The binder in this series was modelled against one broad face of a WG repeat-containing protein from Chryseobacterium, built from strands and the loops between them. Much of that face is nonpolar: Ile58, Leu81, Ile116, Ala117, Leu119 and Leu134, with Tyr154 and Thr155 toward one end. Charge interrupts it, with Glu96 and Glu129 acidic and Arg132 basic.

Every structure and every outcome below was computed; nothing here was measured in a laboratory.

Target sequence: MKKLILFSIFAFFTSQMSAQYKKIYSYGDYKENWALVKTDSGNYGFIDQNKKQIVSPIYSKIEKFGKIHPDFAVVKSVTGLYGLIDKSGNLVTPAEYDKIEVFGNIHPNLAFVKSIAGLYGFIDNKGKEIARPLYLKIGKFDEITKDLALVENYTHGFGMIDTNGKEVLPTTYTLNEIKAKYQ

The starting design was a 71-residue minibinder that laid two helices across this face. In the model, helix 1 offered mostly greasy side chains, including Phe17, Phe20 and Phe24. Helix 2 mixed nonpolar residues with charged ones, notably Arg56, Glu59 and Asp60. Each mutant below was built from the best design so far, which at the outset was this one.

Starting design: DEEEEEEEQEKKNLIMFIIFIFKFLLKIFKVIIELKKTDDDDNSEQKSQLLYVLNRLIEDIFIEIKKYASQ

## Phe24 to Trp with Arg56 to Tyr

This double mutant was predicted to be far worse than the starting design, which stayed the best design so far. Phe24, on helix 1, had packed against the target's Ala117 and Leu119. Arg56, on helix 2, had formed salt bridges with the target's Glu96 and Glu129, although it also sat near the like-charged Arg132. With both substitutions, the model no longer settled on a reliable placement, so there were no new contacts to compare. Tyr is neutral and could not replace Arg's charge pairing, which may have contributed, but the pair cannot be split from this result.

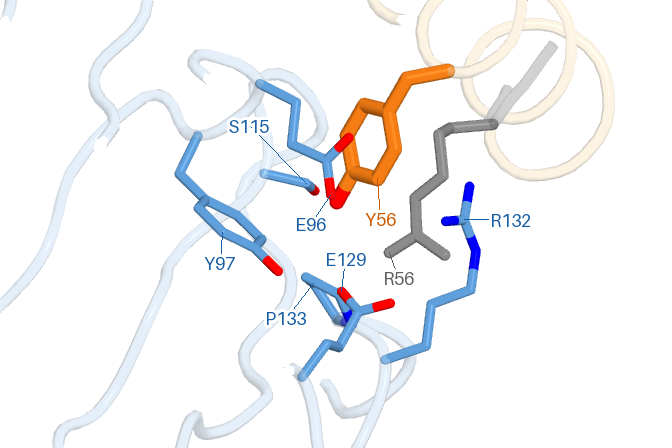
Arg56 to Tyr in close-up, with the old side chain in gray, the new one in orange and target residues including Glu96, Glu129 and Arg132 in blue. Only one of the repeated predictions is pictured each time, with dashes for its possible hydrogen bonds; the text follows the consensus of the predictions, so the two can differ.

## Glu34 to Ser with Arg56 to Asn

These two substitutions, placed in the starting design, were predicted to shift binding strongly and unfavorably, and neither was kept. Glu34, near the end of helix 1, had only grazed the target's Thr79. Arg56 had much more to lose: its salt bridges to Glu96 and Glu129. Asn is polar but uncharged, and shorter than Arg, so it could not restore those ionic contacts. That is a plausible reason for the result, though Ser34 changed at the same time and the binder's modelled position was again unreliable.

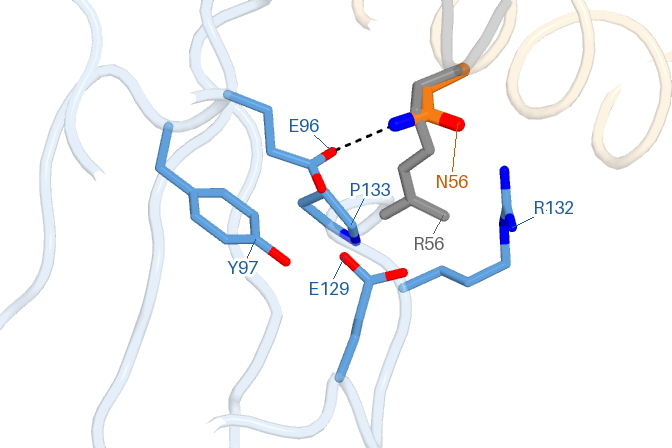
Arg56 to Asn in close-up beside the target's Glu96, Glu129 and Arg132.

## Phe24 to Trp with Tyr52 to Trp

With both Trp substitutions, the binder's predicted hold on the target loosened, and the starting design remained the one to beat. This time the binding pose held, so the contacts could be compared. On helix 1, Trp24 kept Ala117 but exchanged Leu119 for Ile116. On helix 2, Tyr52 had packed against Pro94 and Glu96 and hydrogen-bonded to Glu96; Trp52 kept only Pro94. The lost polar contact with Glu96 probably mattered, but the mutant does not show how much each Trp contributed.

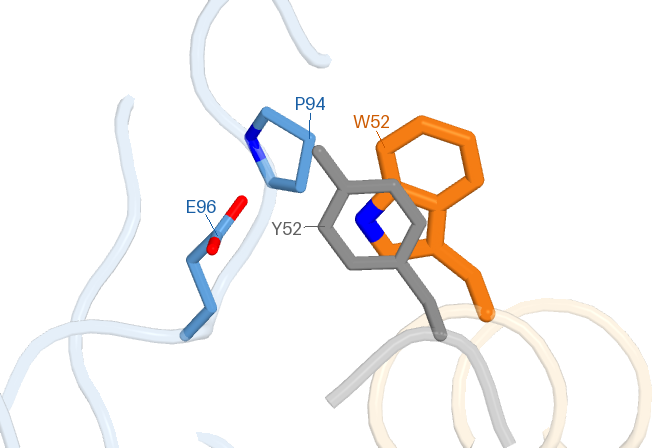
Tyr52 to Trp in close-up, with the target's Pro94 and Glu96.

## Arg56 to Met with Leu57 to Ile

With this neighboring pair in place, predicted binding was far weaker than for the best design so far, still the starting one. Arg56 had paired with the target's two acids, while Leu57 had packed against Ile116. Met has length but no charge, so it could not have rebuilt the salt bridges. Ile is a closer match for Leu in size and polarity, yet its own effect could not be read, because the model gave no dependable pose for the double mutant.

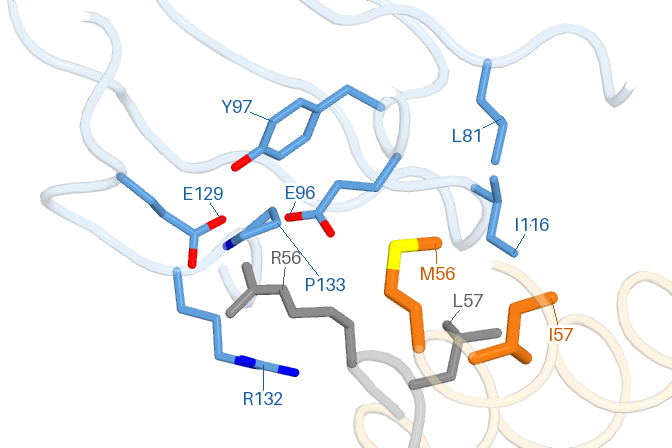
Arg56 to Met and Leu57 to Ile in close-up, near the target's Glu96, Ile116 and Glu129.

## Glu59 to Gln with Asp60 to Lys

Against the starting design, this mutant was predicted to be far worse, so the original pair stayed. Glu59 and Asp60 sat side by side on helix 2, and both had formed salt bridges with the target's Arg132; Asp60 also packed against Leu134. Gln removed one negative charge, and Lys replaced the other with a positive one. Likely repulsion between Lys60 and Arg132 is a reasonable explanation, but the mutant's placement was too uncertain to confirm it or to weigh the two substitutions separately.

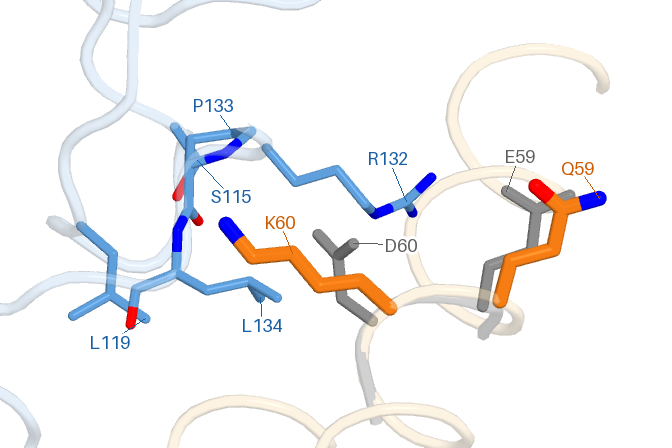
Asp60 to Lys and Glu59 to Gln, with the mutant laid onto the earlier design's pose near the target's Arg132 and Leu134.

## Leu57 to Lys

This single substitution was predicted to leave binding about where it was, and the starting design was retained. Leu57 had packed against the target's Ile116. Lys57 gave that up, and its side chain hydrogen-bonded to the backbone of Glu96 instead. Elsewhere, Phe20 gained Ala117 and Lys27 gained contacts with Thr79 and Leu81, while Met16, Phe24 and Gln46 each lost one. A polar contact in place of a greasy one, amid mixed changes nearby, fits a result with no clear gain or loss.

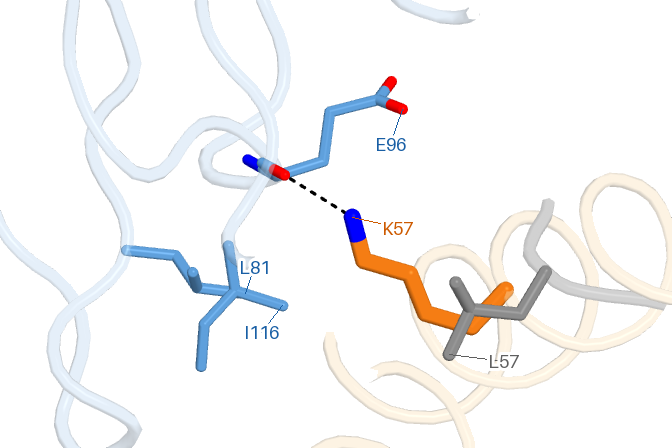
Leu57 to Lys in close-up, with the target's Leu81, Glu96 and Ile116.

## Glu45 to Tyr with Glu59 to Tyr

With two Tyr residues replacing two Glu residues on helix 2, the binder's hold was predicted to loosen severely, and the starting design stayed in front. Glu45 had packed against the target's Ile58; Glu59 had formed a salt bridge with Arg132. Tyr is bulkier than Glu and carries no negative charge, so losing the pairing with Arg132 may have hurt. With both positions changed and no trustworthy pose, the contributions remain tangled.

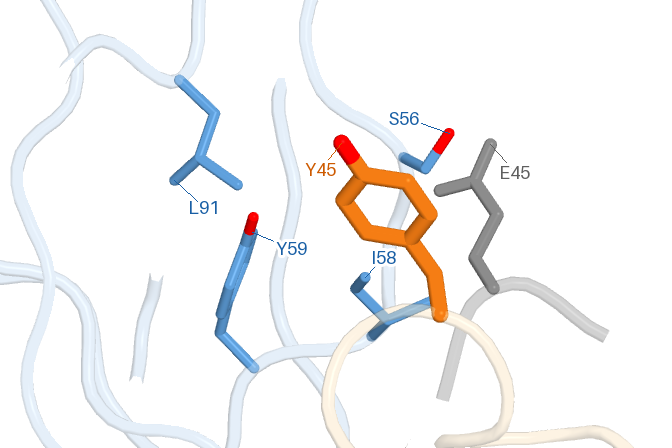
Glu45 to Tyr, with the mutant laid onto the earlier design's pose near the target's Ser56, Ile58, Tyr59 and Leu91.

## Leu50 to Met with Tyr52 to Val

With these substitutions, binding was predicted to be weaker than for the starting design, which was therefore kept. Met50 preserved Leu50's packing against the target's Thr79. Val52 differed more from what it replaced: it lost Tyr52's contact with Pro94 and its hydrogen bond to Glu96, leaving only a marginal touch on Glu96. Val is smaller and has no polar group on its side chain, so position 52 is the likelier source of the loss, though it was not tested alone.

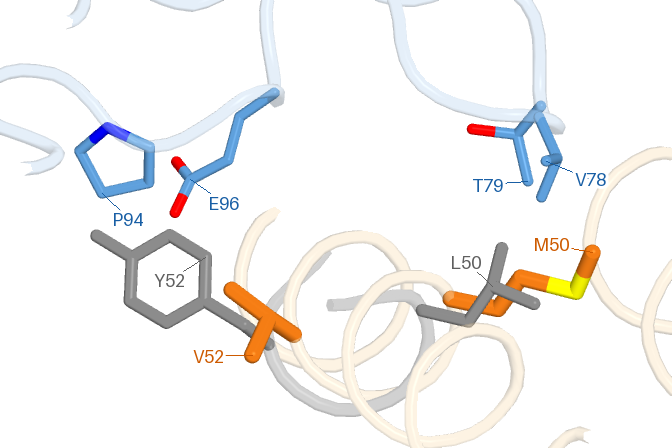
Tyr52 to Val and Leu50 to Met in close-up, with the target's Thr79, Pro94 and Glu96.

## Asp60 to Val

Tested alone, this substitution was predicted to make the design far worse, and Asp60 was kept. In the starting design, Asp60 had formed a salt bridge with the target's Arg132 and packed against Leu134. Val could in principle suit Leu134, but it has no charge to offer Arg132. The modelled complex lost its reliable pose, which suggests that the negative charge mattered more here than added greasy surface.

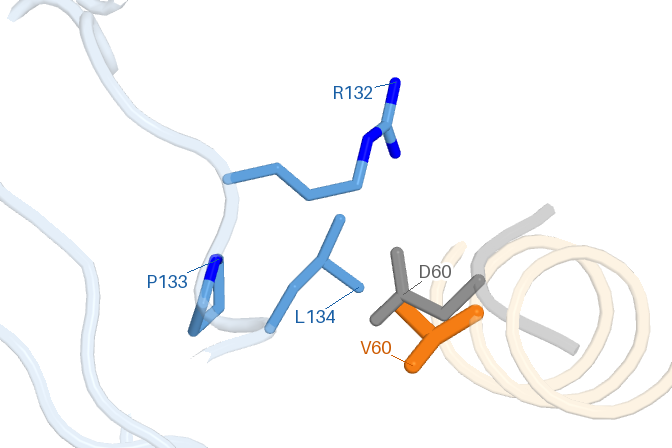
Asp60 to Val in close-up, with the target's Arg132, Pro133 and Leu134.

## Arg56 to Glu with Leu57 to Gly

This pair was predicted to shift binding strongly and unfavorably, leaving the starting design as the best so far. Arg56 had paired with Glu96 and Glu129, so Glu56 would have set a negative charge among negative charges. Gly57, meanwhile, had no side chain with which to replace Leu57's packing on Ile116. Charge repulsion at position 56 is a sensible inference, but the mutant had no reliable pose, and Gly57 may have added to the damage.

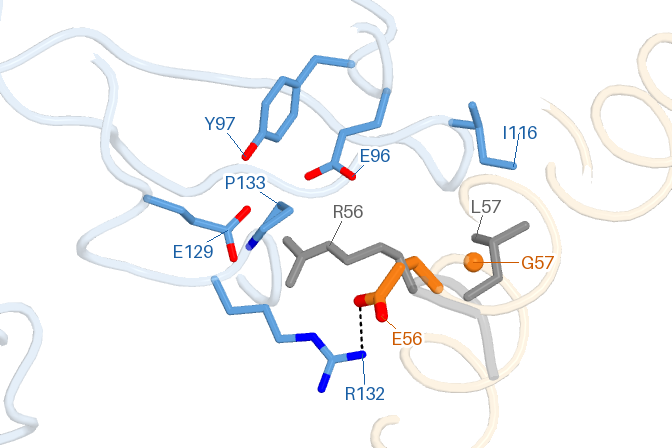
Arg56 to Glu and Leu57 to Gly in close-up, near the target's Glu96, Ile116 and Glu129.

## Gln46 to Leu

With Leu46, the binder's hold on the target was predicted to tighten, and this mutant became the best design so far. Gln46, on helix 2, had packed against the target's Val78. Leu46 kept that contact and added Ile58. The whole pose also shifted: Phe17 moved from Tyr154 to Ala117, Phe20 and Ile21 reached Ile116, and Met16 lost Thr155. A nonpolar side chain suits Val78 and Ile58 better than a polar one, which probably helped.

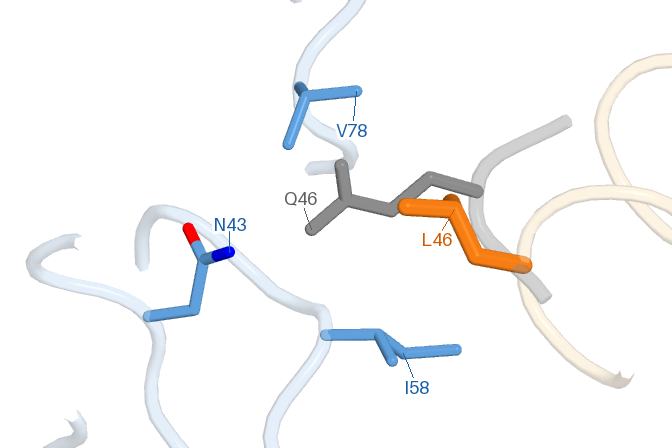
Gln46 to Leu in close-up, with the target's Asn43, Ile58 and Val78.

## Phe17 to Lys

With Lys17 added to the Leu46 design, binding was predicted to be stronger than for the best design so far, and the substitution was carried forward. Phe17, on helix 1, had packed against the target's Ala117; Lys17 packed against Tyr154 instead. The pose moved again. Phe20 also gained Tyr154, Phe24 gained Ala117 and Lys27 hydrogen-bonded to the backbone of Thr79, while several contacts with Ile116 and Thr79 disappeared. These mixed changes do not clearly explain the gain.

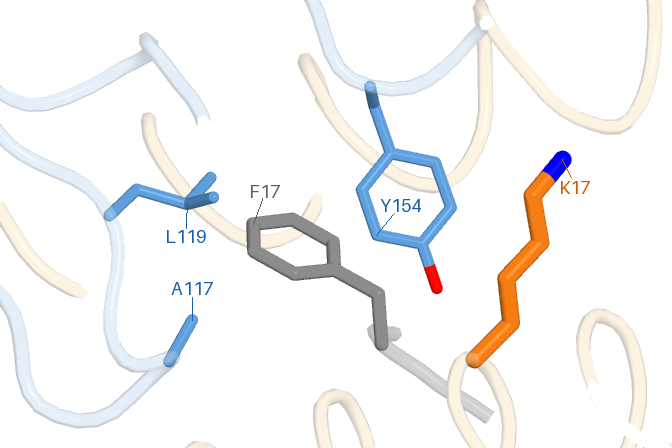
Phe17 to Lys in close-up, with the target's Ala117, Leu119 and Tyr154.

## Phe20 to Met with Ile58 to Lys

Against the Lys17 design, this mutant was predicted to be better, and both substitutions were kept. Met20, on helix 1, retained Phe20's contacts with the target's Ala117 and Tyr154 and added Leu119. Position 58, on helix 2, had no steady target contact before or after. Gln71 also gained a hydrogen bond to Tyr154. Met's flexible, nonpolar side chain may have suited this greasy patch, but Lys58 cannot be ruled out as a contributor.

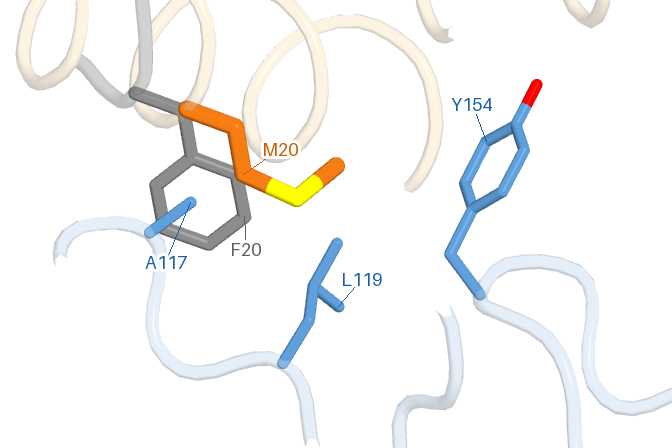
Phe20 to Met in close-up, with the target's Ala117, Leu119 and Tyr154.

## Arg56 to Gln

Placed alone in the improved design, this substitution was predicted to shift binding strongly and unfavorably, so Arg56 stayed. The Arg side chain had kept its salt bridges to the target's Glu96 and Glu129, and the residue's backbone had hydrogen-bonded to Arg132. Gln is polar but neutral, and the model could not place the mutant reliably. Here no second substitution clouded the reading: the loss of positive charge is the most likely reason.

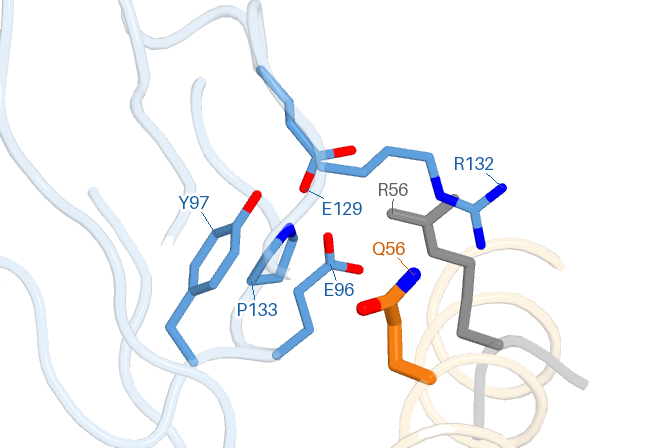
Arg56 to Gln in close-up, with the target's Glu96, Glu129 and Arg132.

## Lys27 to Met

With Met27, the binder's predicted hold was essentially unchanged, and the best design so far kept its Lys. Lys27, on helix 1, had hydrogen-bonded to the backbone of the target's Thr79 and packed against Leu81 and Ile116. Met27 retained only a glancing contact with Thr79. The pose shifted, however: Lys17 and Ile21 reached Ala117 and Phe24 reached Leu81, while Asn13 and Met20 lost contacts. Those gains may have offset the local loss.

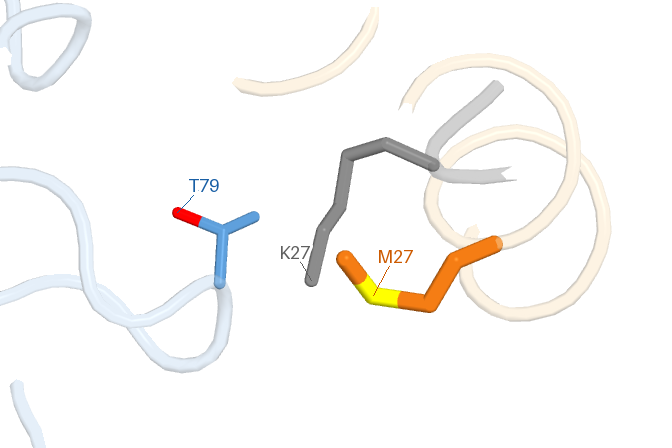
Lys27 to Met, with the old binder laid onto the new pose beside the target's Thr79.

## Lys17 to Ala with Glu64 to Ile

With both substitutions in place, binding was predicted to be stronger than for the previous best, and the pair was adopted. Ala17 still packed against the target's Tyr154, as Lys17 had. Glu64, on helix 2, had only skimmed Leu119 and Leu134; Ile64 packed against Tyr154, and its backbone hydrogen-bonded there too. Lys67 and Tyr68 also gained contacts with Tyr154, although Gln71 lost its own. Replacing a charged residue with a nonpolar one near this greasy surface probably helped, but Ala17 was not separated from Ile64.

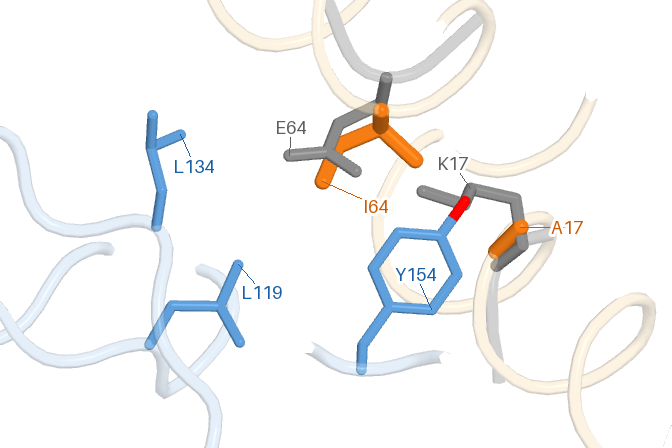
Glu64 to Ile and Lys17 to Ala in close-up, with the target's Leu119, Leu134 and Tyr154.

## Asn13 to Ser with Asp40 to Asn

Against the Ala17 and Ile64 design, this mutant was predicted to be equivalent, and it was not carried forward. Ser13, on helix 1, packed against the target's Thr155 just as Asn13 had. Position 40 had no steady target contact with either residue. Tyr52 lost its packing on Glu96, without a visible cost in the prediction. One small polar residue replacing another at the edge of the interface fits the flat result.

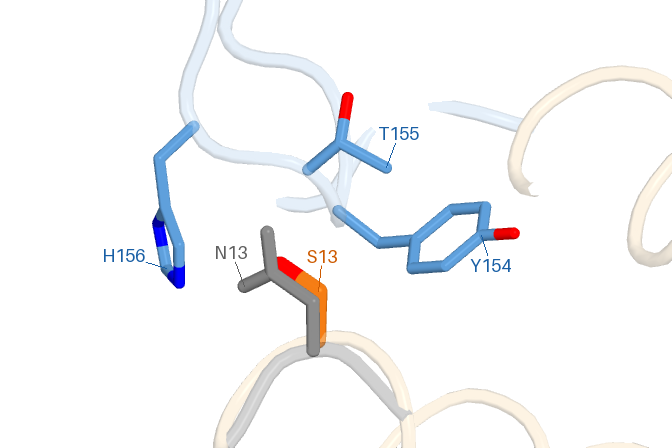
Asn13 to Ser in close-up, with the target's Tyr154, Thr155 and His156.

## Lys27 to Met, in the newer design

Repeated in the Ala17 and Ile64 design, this substitution was again predicted to leave binding about where it was, and Lys27 remained. Met27 now kept the packing on the target's Leu81 and Ile116 but lost the hydrogen bond to Thr79's backbone. Lys30 picked up a bond of that kind, while Val31 and Tyr52 each lost a contact. The preserved greasy packing and the replacement hydrogen bond plausibly balanced the loss.

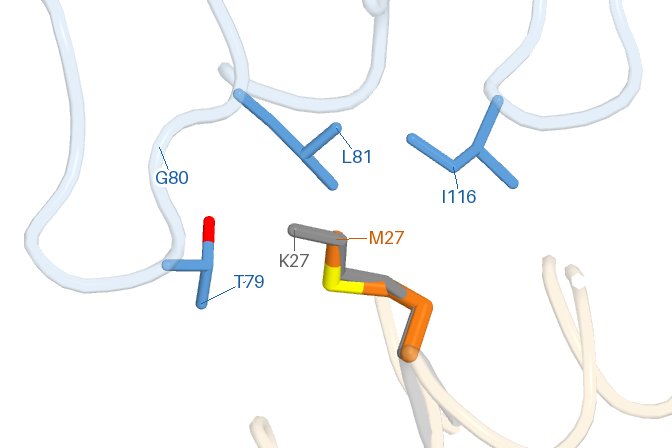
Lys27 to Met in close-up, with the target's Thr79, Leu81 and Ile116.

## The best design overall

The best design overall was the mutant that brought in Ala17 and Ile64. It also carried Met20, Leu46 and Lys58, and it was predicted to be far better than the starting design.

Final design: DEEEEEEEQEKKNLIMAIIMIFKFLLKIFKVIIELKKTDDDDNSELKSQLLYVLNRLKEDIFIIIKKYASQ

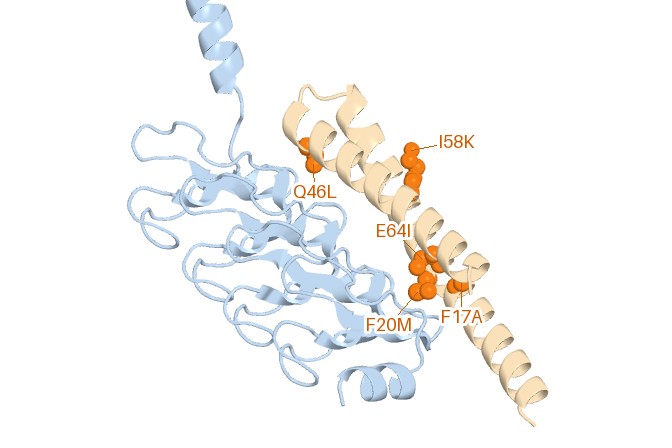
The whole final complex, with the target in pale blue, the binder in pale orange and the side chains that differ from the start as orange spheres.

## What this target wants from a binder

The predictions favored a charged anchor on helix 2. Position 56 called for Arg, facing the target's Glu96 and Glu129: Tyr, Asn, Met, Glu and Gln all went with large predicted losses, and Gln did so alone. Position 60 called for a negative charge facing Arg132, since Val alone was predicted to be far worse, as was Lys alongside a change at 59. Glu59 probably helped in the same way, but it was never tested by itself.

Around that anchor, the predictions favored nonpolar side chains. Leu46 suited Ile58 and Val78. Met20 and Ile64 suited the surface around Leu119 and Tyr154, though each arrived with a partner. Position 17 improved on Phe first with Lys and then, in a paired change, with Ala, so bulk did not seem necessary there. Tyr52 looked worth keeping for its contacts with Pro94 and Glu96; Trp and Val both accompanied predicted losses, but never alone.

Some positions were forgiving. Lys or Met served at 27, Leu or Lys at 57, and Asn or Ser apparently at 13. What the predictions advised against was removing or reversing the charges at 56 and 60, even for a side chain that might pack well.